The binder covered a stretch of helices and loops on an excisionase-family DNA binding domain-containing protein from Alicyclobacillus. This surface mixed alanines, leucines and a valine with basic and acidic side chains.

Target sequence: MAIALIDESDLRRLIREELSALLGQMRLAQSAADLPPVLTAKEAAKVARISLYKLYEFARRPGFPAIKDGRVLRIPRDAFLAWLGQNSAENDGKPCA

Starting antibody Fv: VH: QVQLVQSGGGVVQPGRSLKLSCLASGYPFGYYMMNWVKQRPGRGLEWIGRIIAIIGLKHYNQDFKDRFTISRDKSKNTLYLQMNSLRPEDTAVYYCARERRFTPADWGQGTLVTVSS VL: DIQMTQSPSTLSASVGDRVTITCKASENIDDDLSWYQQKPGKAPKLLIYGASTLQTGVPSRFSGSGSGTDFTLTISSLQPDDFATYYCGQDYSDSDTFGQGTKVEVK

Folding the sequences together gives this model.
């Protein structure tokens, strides 16, 4: 029983170390991407090719992936791309929600 | 090093279809927007459309959206342009381009399509 | 669609000349303007994006200016490698458009 030779605290530490390494690799891959991992409202509007006004309108609706930080919207890139994929009808690839 | 290698061109008769390919390498394909651009012989550049590679969301120049379809295969890092009901005025060099900062920045070598009877 | 009009269509110049090409948008595009160089049989090469930001690897003799509707590409001292056709392009709207091109040729 190989498991019986590993202390629980040692196993937790090893898992934590592997997760940290994986997250570090994911950050490096994301930094190589053109879009930053967190978008401004202007950047998000440009990705979707909609007006900034329309982007703010969507951001007021439930389910839009935005975090309000004072007057600034912080829009997680990957959540926003997923939202676009779910909410972009055949209306020239623009969101209709 | 970013490379966009294009293929799939040739001579076709009017009314036929053709599918162009653009093989991408040297970058994380899904995280970039990709474009197709047309250039008729001796003429300027005409934008066809773009695709957000990871989700497949597309934007088209209205002049092309009825006959041309942009797609991609993420597993092959390949962008496609499907051109249907080809006309003599579709004779052109077709470029794929990767966006940087919302601008077509890295271009393929171009693919010549000739539509004639 | 936003129309992009370049001036002049053709210009003749000598090595060492200061060359200026203009691009006018039919409506405001902020600074969402790029400049490309194209030589015969080659793909366009991005020179400038964001109206004034030089793309990596582009010689500093190239510069861009302008915002809104009026934009300028300047080559401070023309080199033999700079004889080419130049295009402006906008990415402000949901449908990108390019200027008709400016050919810079040997005087």
């Amino acid at each position: 029983m190989a498991i019986a030779l590993i202390d629980e605290s040692d196993l937790r530490r090893l898992i934590r170390e592997e997760l940290s390494a994986l997250l570090g690799q994911m950050r490096l891959a994301q930094s190589a991407a053109d879009l930053p991992p967190v978008l401004t409202a202007k950047e998000a509007a440009k990705v979707a090719r909609i007006s900034l006004y329309k982007l703010y309108e969507f951001a007021r609706r439930p389910g839009f992936p935005a975090i309000k930080d004072g007057r600034v919207l912080r829009i997680p890139r990957d959540a926003f791309l997923a939202w676009l994929g779910q909410n972009s009808a055949e209306n020239d690839g623009k969101p209709c929600a | 090093q970013v490379q966009l290698v294009q293929s799939g061109g040739g001579v076709v008769q009017p009314g036929r279809s053709l599918k162009l390919s653009c093989l991408a390498s040297g970058y994380p394909f899904g995280y970039y927007m990709m474009n197709w651009v047309k250039q008729r012989p001796g003429r300027g550049l005409e934008w066809i459309g773009r695709i957000i590679a990871i989700i497949g969301l597309k934007h088209y120049n209205q002049d092309f959206k009825d006959r041309f379809t942009i797609s991609r295969d993420k597993s092959k890092n390949t962008l496609y342009l499907q051109m249907n009901s080809l006309r003599p005025e579709d004779t052109a060099v077709y470029y794929c381009a990767r966006e940087r900062r919302f601008t077509p920045a890295d271009w393929g070598q171009g693919t010549l399509v000739t539509v004639s009877s | 669609d936003i129309q992009m009009t370049q001036s002049p269509s053709t210009l003749s110049a000598s090595v060492g000349d200061r060359v200026t090409i203009t691009c006018k948008a039919s409506e405001n595009i902020d600074d969402d303007l790029s400049w490309y160089q194209q030589k015969p049989g080659k793909a366009p090469k991005l020179l400038i994006y964001g109206a004034s930001t030089l793309q990596t690897g582009v010689p500093s003799r190239f510069s861009g200016s302008g915002s809104g509707t009026d934009f300028t590409l300047t080559i401070s001292s023309l080199q033999p490698d700079d004889f080419a056709t130049y295009y402006c392009g906008q990415d402000y709207s949901d449908s990108d458009t390019f200027g008709q091109g400016t050919k810079v040729e040997v005087k």

All structures, and each verdict on whether a mutation strengthened, weakened or preserved binding, were computed rather than measured. Numbering runs sequentially along each chain, not by an antibody scheme. Binder residues are marked VH or VL, and all others belong to the target.

Per the model, VH L57→V probably lowered affinity sharply. The CDR-H2 leucine had rested against target L84, S88 and G93, whereas the mutant could not be placed reliably. Valine is shorter and branches nearer the backbone, so it may have fitted this patch poorly.

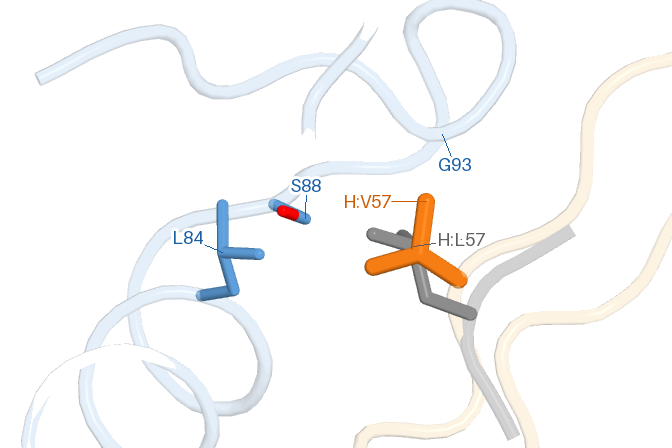
VH L57→V laid onto the earlier design's pose, with the old side chain gray, the new one orange and target L84, S88 and G93 blue. Only one of the repeated predictions is pictured each time, with dashes for its possible hydrogen bonds; the description keeps to bonds found in a majority of the models.

Summed up briefly, the prediction for VH M33→D was much worse. The CDR-H1 methionine had contacted target L35 and V47, and no dependable complex emerged with aspartate. Burying a charge against those hydrophobic side chains was probably costly.

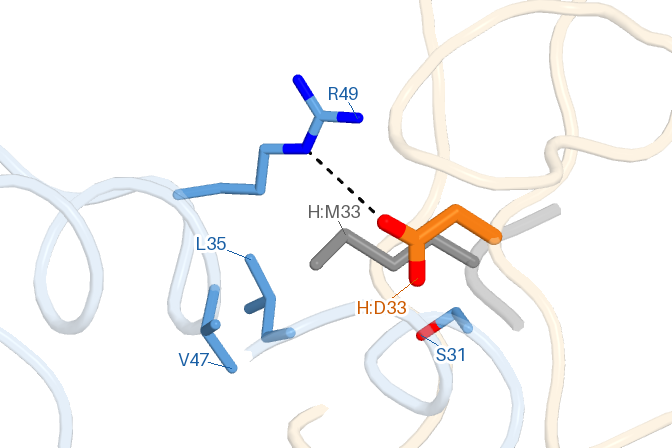
VH M33→D with target S31, L35, V47 and R49.

Swapped into the starting design, VL Y92→D boosted predicted binding and was carried forward. This CDR-L3 position went from grazing target K46 to grazing K42, and an acid plausibly suited those lysines. Elsewhere, VH P28 met target A32, VH W47 met R49, and VH R50 gained a hydrogen bond to the K46 backbone. VH M33 lost V47, and VL D91 lost its backbone hydrogen bond to K46, so the benefit may have reflected a wider resettling.

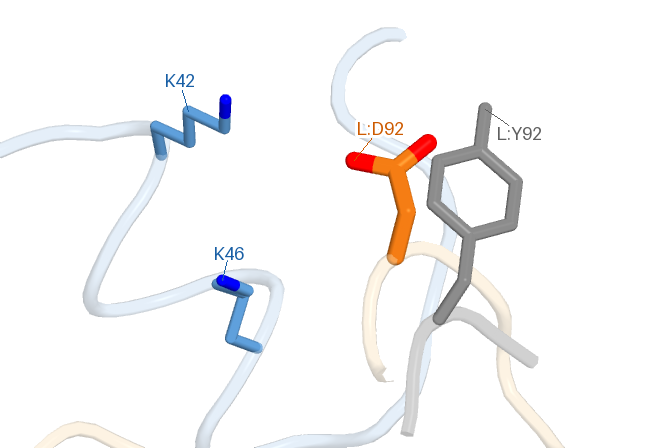
VL Y92→D with target K42 and K46.

The flag on VH L57→I read: large predicted affinity loss. Leucine's contacts with target L84, S88 and G93 gave way to an uncertain binding mode. Isoleucine matches leucine in size but branches early like valine, which suggested that shape mattered here beyond hydrophobicity.

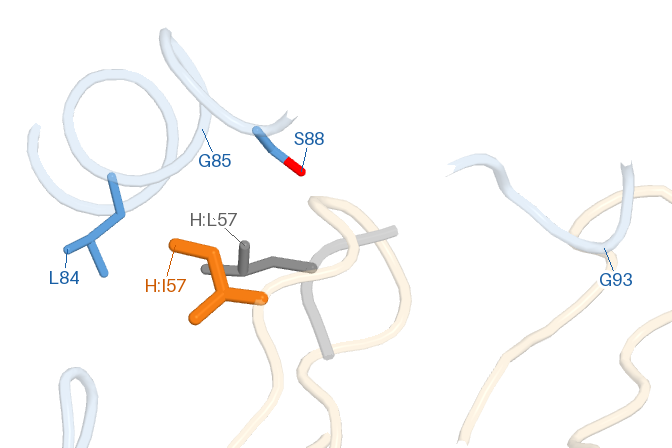
VH L57→I with target L84, G85, S88 and G93.

Predicted binding after VH Y31→F was reduced, tentatively. The CDR-H1 ring kept target A33 and added A29, while VH L57 lost S88. The missing hydroxyl or that distant shift may have mattered, but the contacts gave no clear explanation.

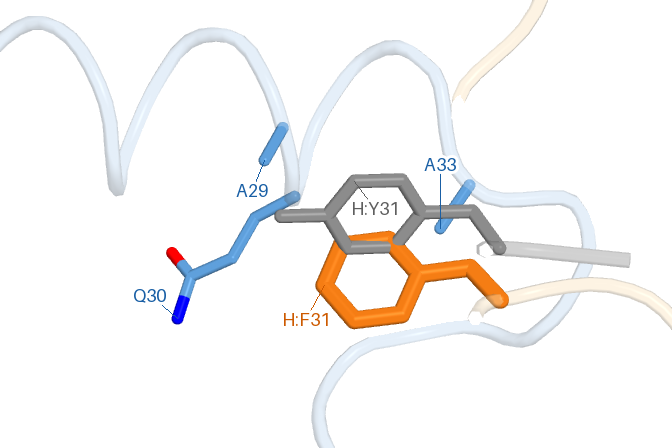
VH Y31→F with target A29, Q30 and A33.

According to the model, VH R50→Y, VL D94→W and VL S95→Y together probably cut affinity severely. VH R50, in CDR-H2, had hydrogen-bonded to the backbone of target K46 and V47. In CDR-L3, VL D94 had formed a salt bridge with target K94, and VL S95 had skimmed R49. The mutant had no trustworthy placement. Bulky aromatics may have crowded out polar pairings, though no single mutation could be blamed.

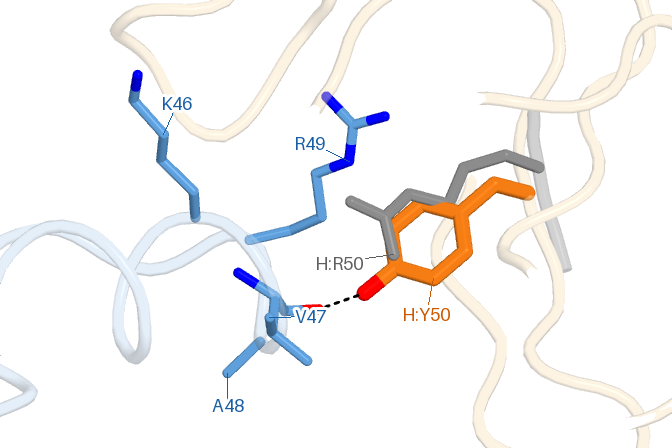
VH R50→Y with target K46, V47, A48 and R49.

My short summary of the prediction for VH F102→S was far worse. The CDR-H3 phenylalanine had lain across target L35, E43, K46 and V47. With serine the model found no convincing complex, presumably because a small polar group could not replace that broad nonpolar face.

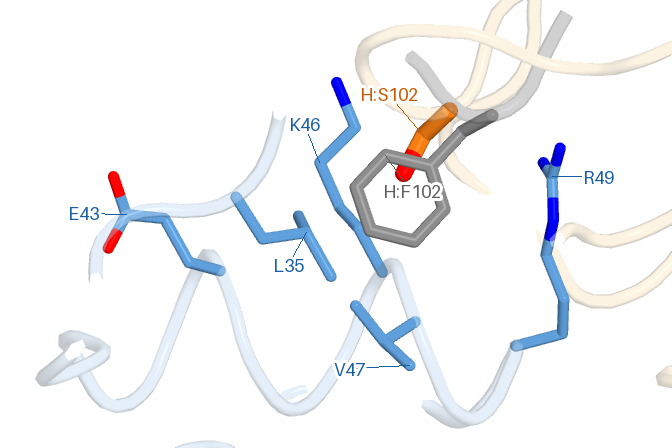
VH F102→S with target L35, E43, K46, V47 and R49.

Introduced into the best design so far, VH P28→L, VH Y31→M and VL D92→Y improved modelled binding, and all were kept. In CDR-H1, VH L28 contacted target A29 where proline had met A32, and VH M31 retained A33. The restored VL Y92 again brushed K46, and VL D91 regained its backbone hydrogen bond to that lysine. This mutant differed from the start only by the VH pair, so flexible nonpolar side chains plausibly suited the alanine-rich stretch. Neither could be credited alone.

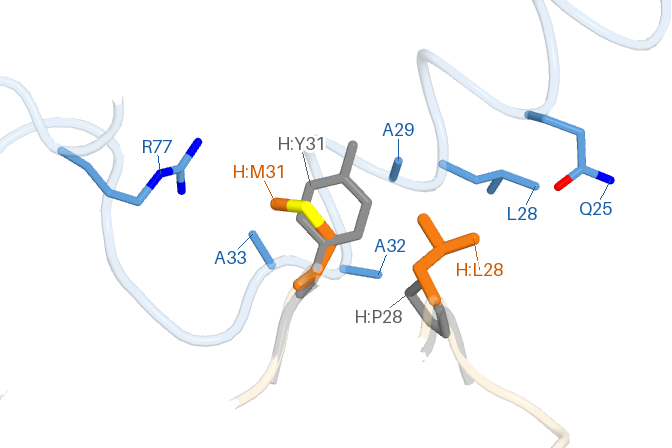
VH Y31→M and VH P28→L with target residues including A29, A32, A33 and R77.

VH I52→V was flagged as a steep loss of predicted affinity. The CDR-H2 isoleucine had made only glancing contact with target V47, L81 and L84, yet trimming it left the binding mode unresolved. It may have filled space between those residues, but such light contacts did not explain the size of the drop.

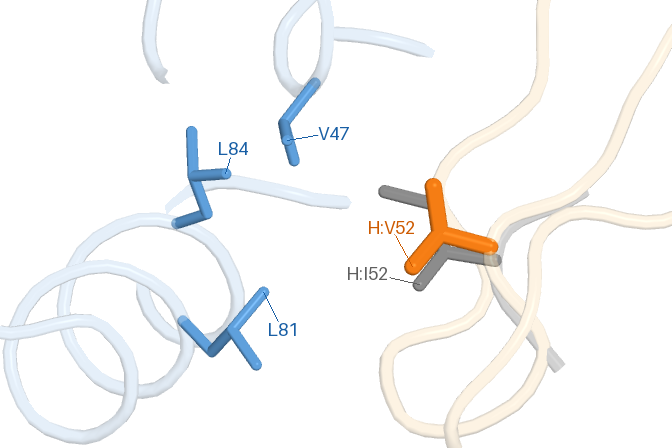
VH I52→V with target V47, L81 and L84.

After VH R101→N, computed binding was provisionally weaker. The CDR-H3 arginine had made a backbone hydrogen bond to target D34, which asparagine scarcely reached. VH Y32 gained contact with A33 and VH E99 gained a salt bridge with R49, but these apparently did not compensate.

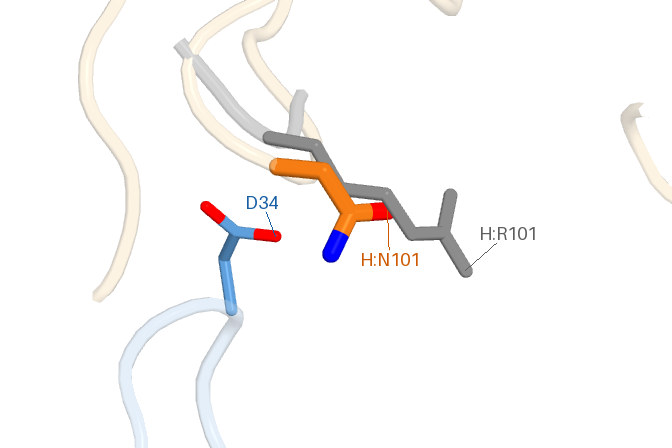
VH R101→N with target D34.

Per the model, combining VH Y32→S, VH N35→T and VL Y92→A probably lowered affinity greatly. VH Y32, in CDR-H1, had hydrogen-bonded to the target A32 backbone and leaned on D34. VH N35 and VL Y92 had only grazed R49 and K46, respectively. No reliable pose remained. Losing VH Y32 was a plausible cause, but it was not tested alone.

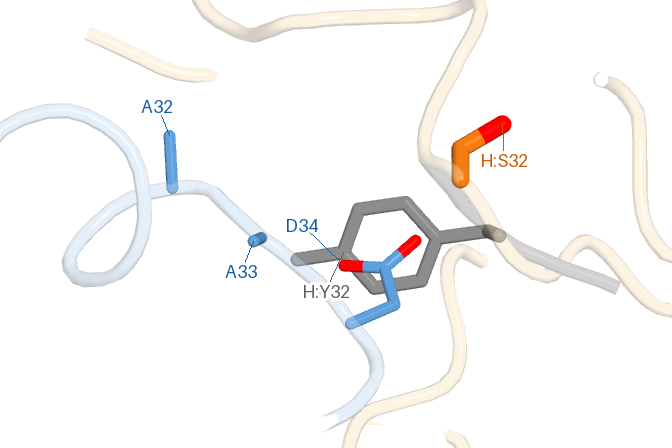
VH Y32→S with target A32, A33 and D34.

In brief, VH R50→W was predicted to be much worse. Arginine had bonded to the backbone of target K46 and V47 despite lying against the like-charged R49, and the tryptophan mutant could not be positioned with confidence. As in the earlier tyrosine-containing mutant, a rigid ring probably could not reproduce arginine's reach and hydrogen bonding.

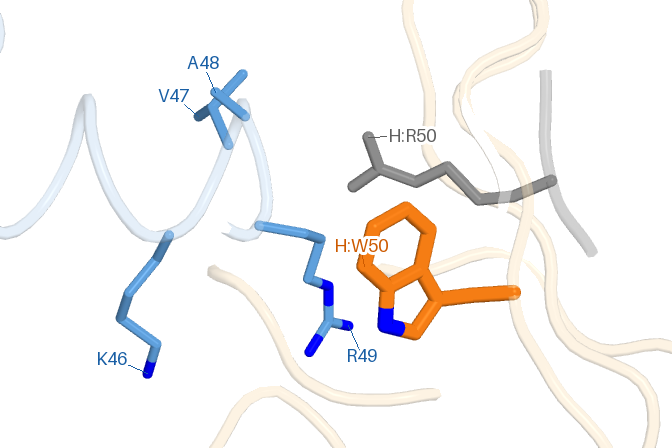
VH R50→W with target K46, V47, A48 and R49.

Placed in the best design so far, VL D94→L badly impaired predicted binding. Leucine still touched target R49 but gave up the contact and salt bridge with K94. VH L57 also lost target S88 and G93, and VH H59 lost its hydrogen bond to the G93 backbone, although VH I55 gained L84 and G85. The charge pair seemed to help hold this target loop against CDR-H2.

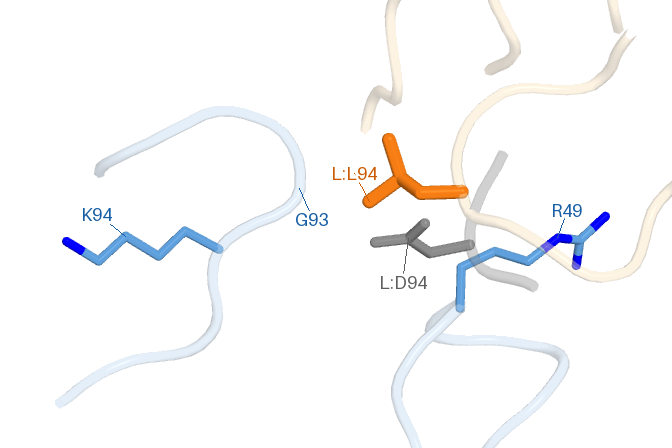
VL D94→L with target R49, G93 and K94.

The flag on VH Y32→N, VL S93→E and VL D96→K read: major expected affinity loss. VH N32 only skimmed target A32 and D34, without tyrosine's hydrogen bond. VL E93 lightly touched target R49 through L52, where serine had grazed R49. VL K96 replaced a salt bridge to R49 with a neighbouring like charge. VH M31 also moved from A33 to R77, and VH R101 and VL D91 lost their backbone hydrogen bonds. Repulsion and lost bonds could both have contributed.

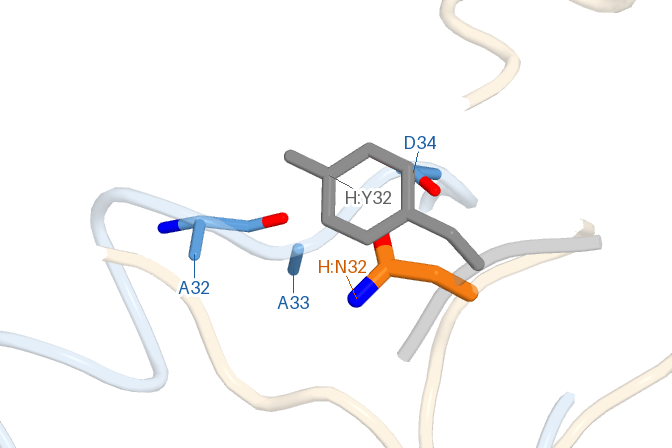
VH Y32→N with target A32, A33 and D34.

Modelled binding after VL S93→G was improved, tentatively, and the mutation was kept. The CDR-L3 serine's faint contact with target R49 became a backbone hydrogen bond, perhaps because glycine allowed the loop a different turn. VL D94 no longer lay against target R49 and K94, but its salt bridge to K94 survived.

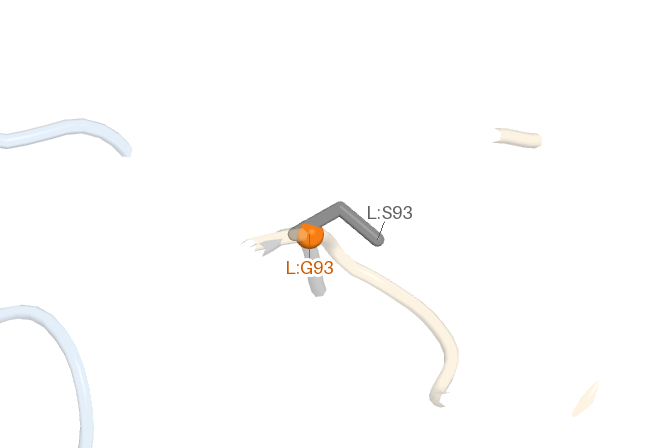
Close-up of VL S93→G, with no target residue drawn.

By the model's estimate, VL D96→R probably reduced affinity drastically. The CDR-L3 aspartate had paired with target R49, and reversing its charge left no credible complex. Repulsion between the arginines was the likely reason, consistent with the earlier mutant carrying lysine here.

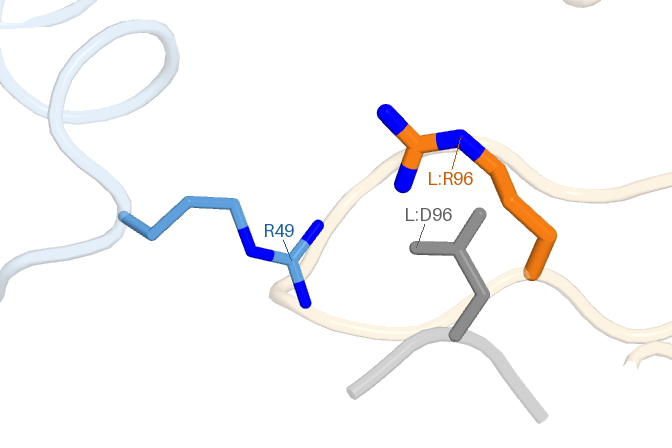
VL D96→R with target R49.

The best design overall carried VH P28→L, VH Y31→M and VL S93→G. It was predicted to bind far better than the start, with moderate confidence in the modelled interface.

Final design: VH: QVQLVQSGGGVVQPGRSLKLSCLASGYLFGMYMMNWVKQRPGRGLEWIGRIIAIIGLKHYNQDFKDRFTISRDKSKNTLYLQMNSLRPEDTAVYYCARERRFTPADWGQGTLVTVSS VL: DIQMTQSPSTLSASVGDRVTITCKASENIDDDLSWYQQKPGKAPKLLIYGASTLQTGVPSRFSGSGSGTDFTLTISSLQPDDFATYYCGQDYGDSDTFGQGTKVEVK

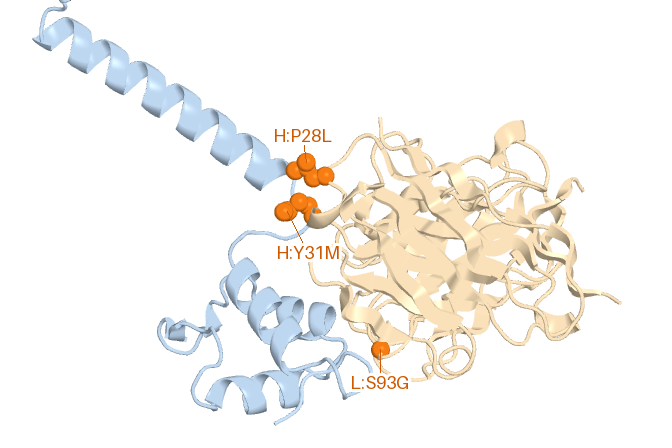
The whole final complex, with the target pale blue, the binder pale orange and side chains that differ from the start as orange spheres.

The predictions favored acidic VL side chains facing the target's basic residues: VL D96 at R49 and VL D94 at K94. VL D30, VL D32 and VL D91 formed further salt bridges around K42 and K46, though they were never mutated. Nearby, the model preferred glycine at VL 93 and the backbone-binding arginine at VH 50.

Nonpolar packing rested on a broad ring at VH 102, leucine at VH 57, isoleucine at VH 52 and methionine rather than an acid at VH 33. Along target A29 to D34, the predictions favored VH L28 and VH M31 as a pair, with the hydrogen bonds of VH Y32 and VH R101 preserved. They argued against shrinking the hydrophobic side chains at VH 52 or VH 102, early branching at VH 57, aromatics at VH 50, removing the acid at VL 94, and placing a positive charge at VL 96.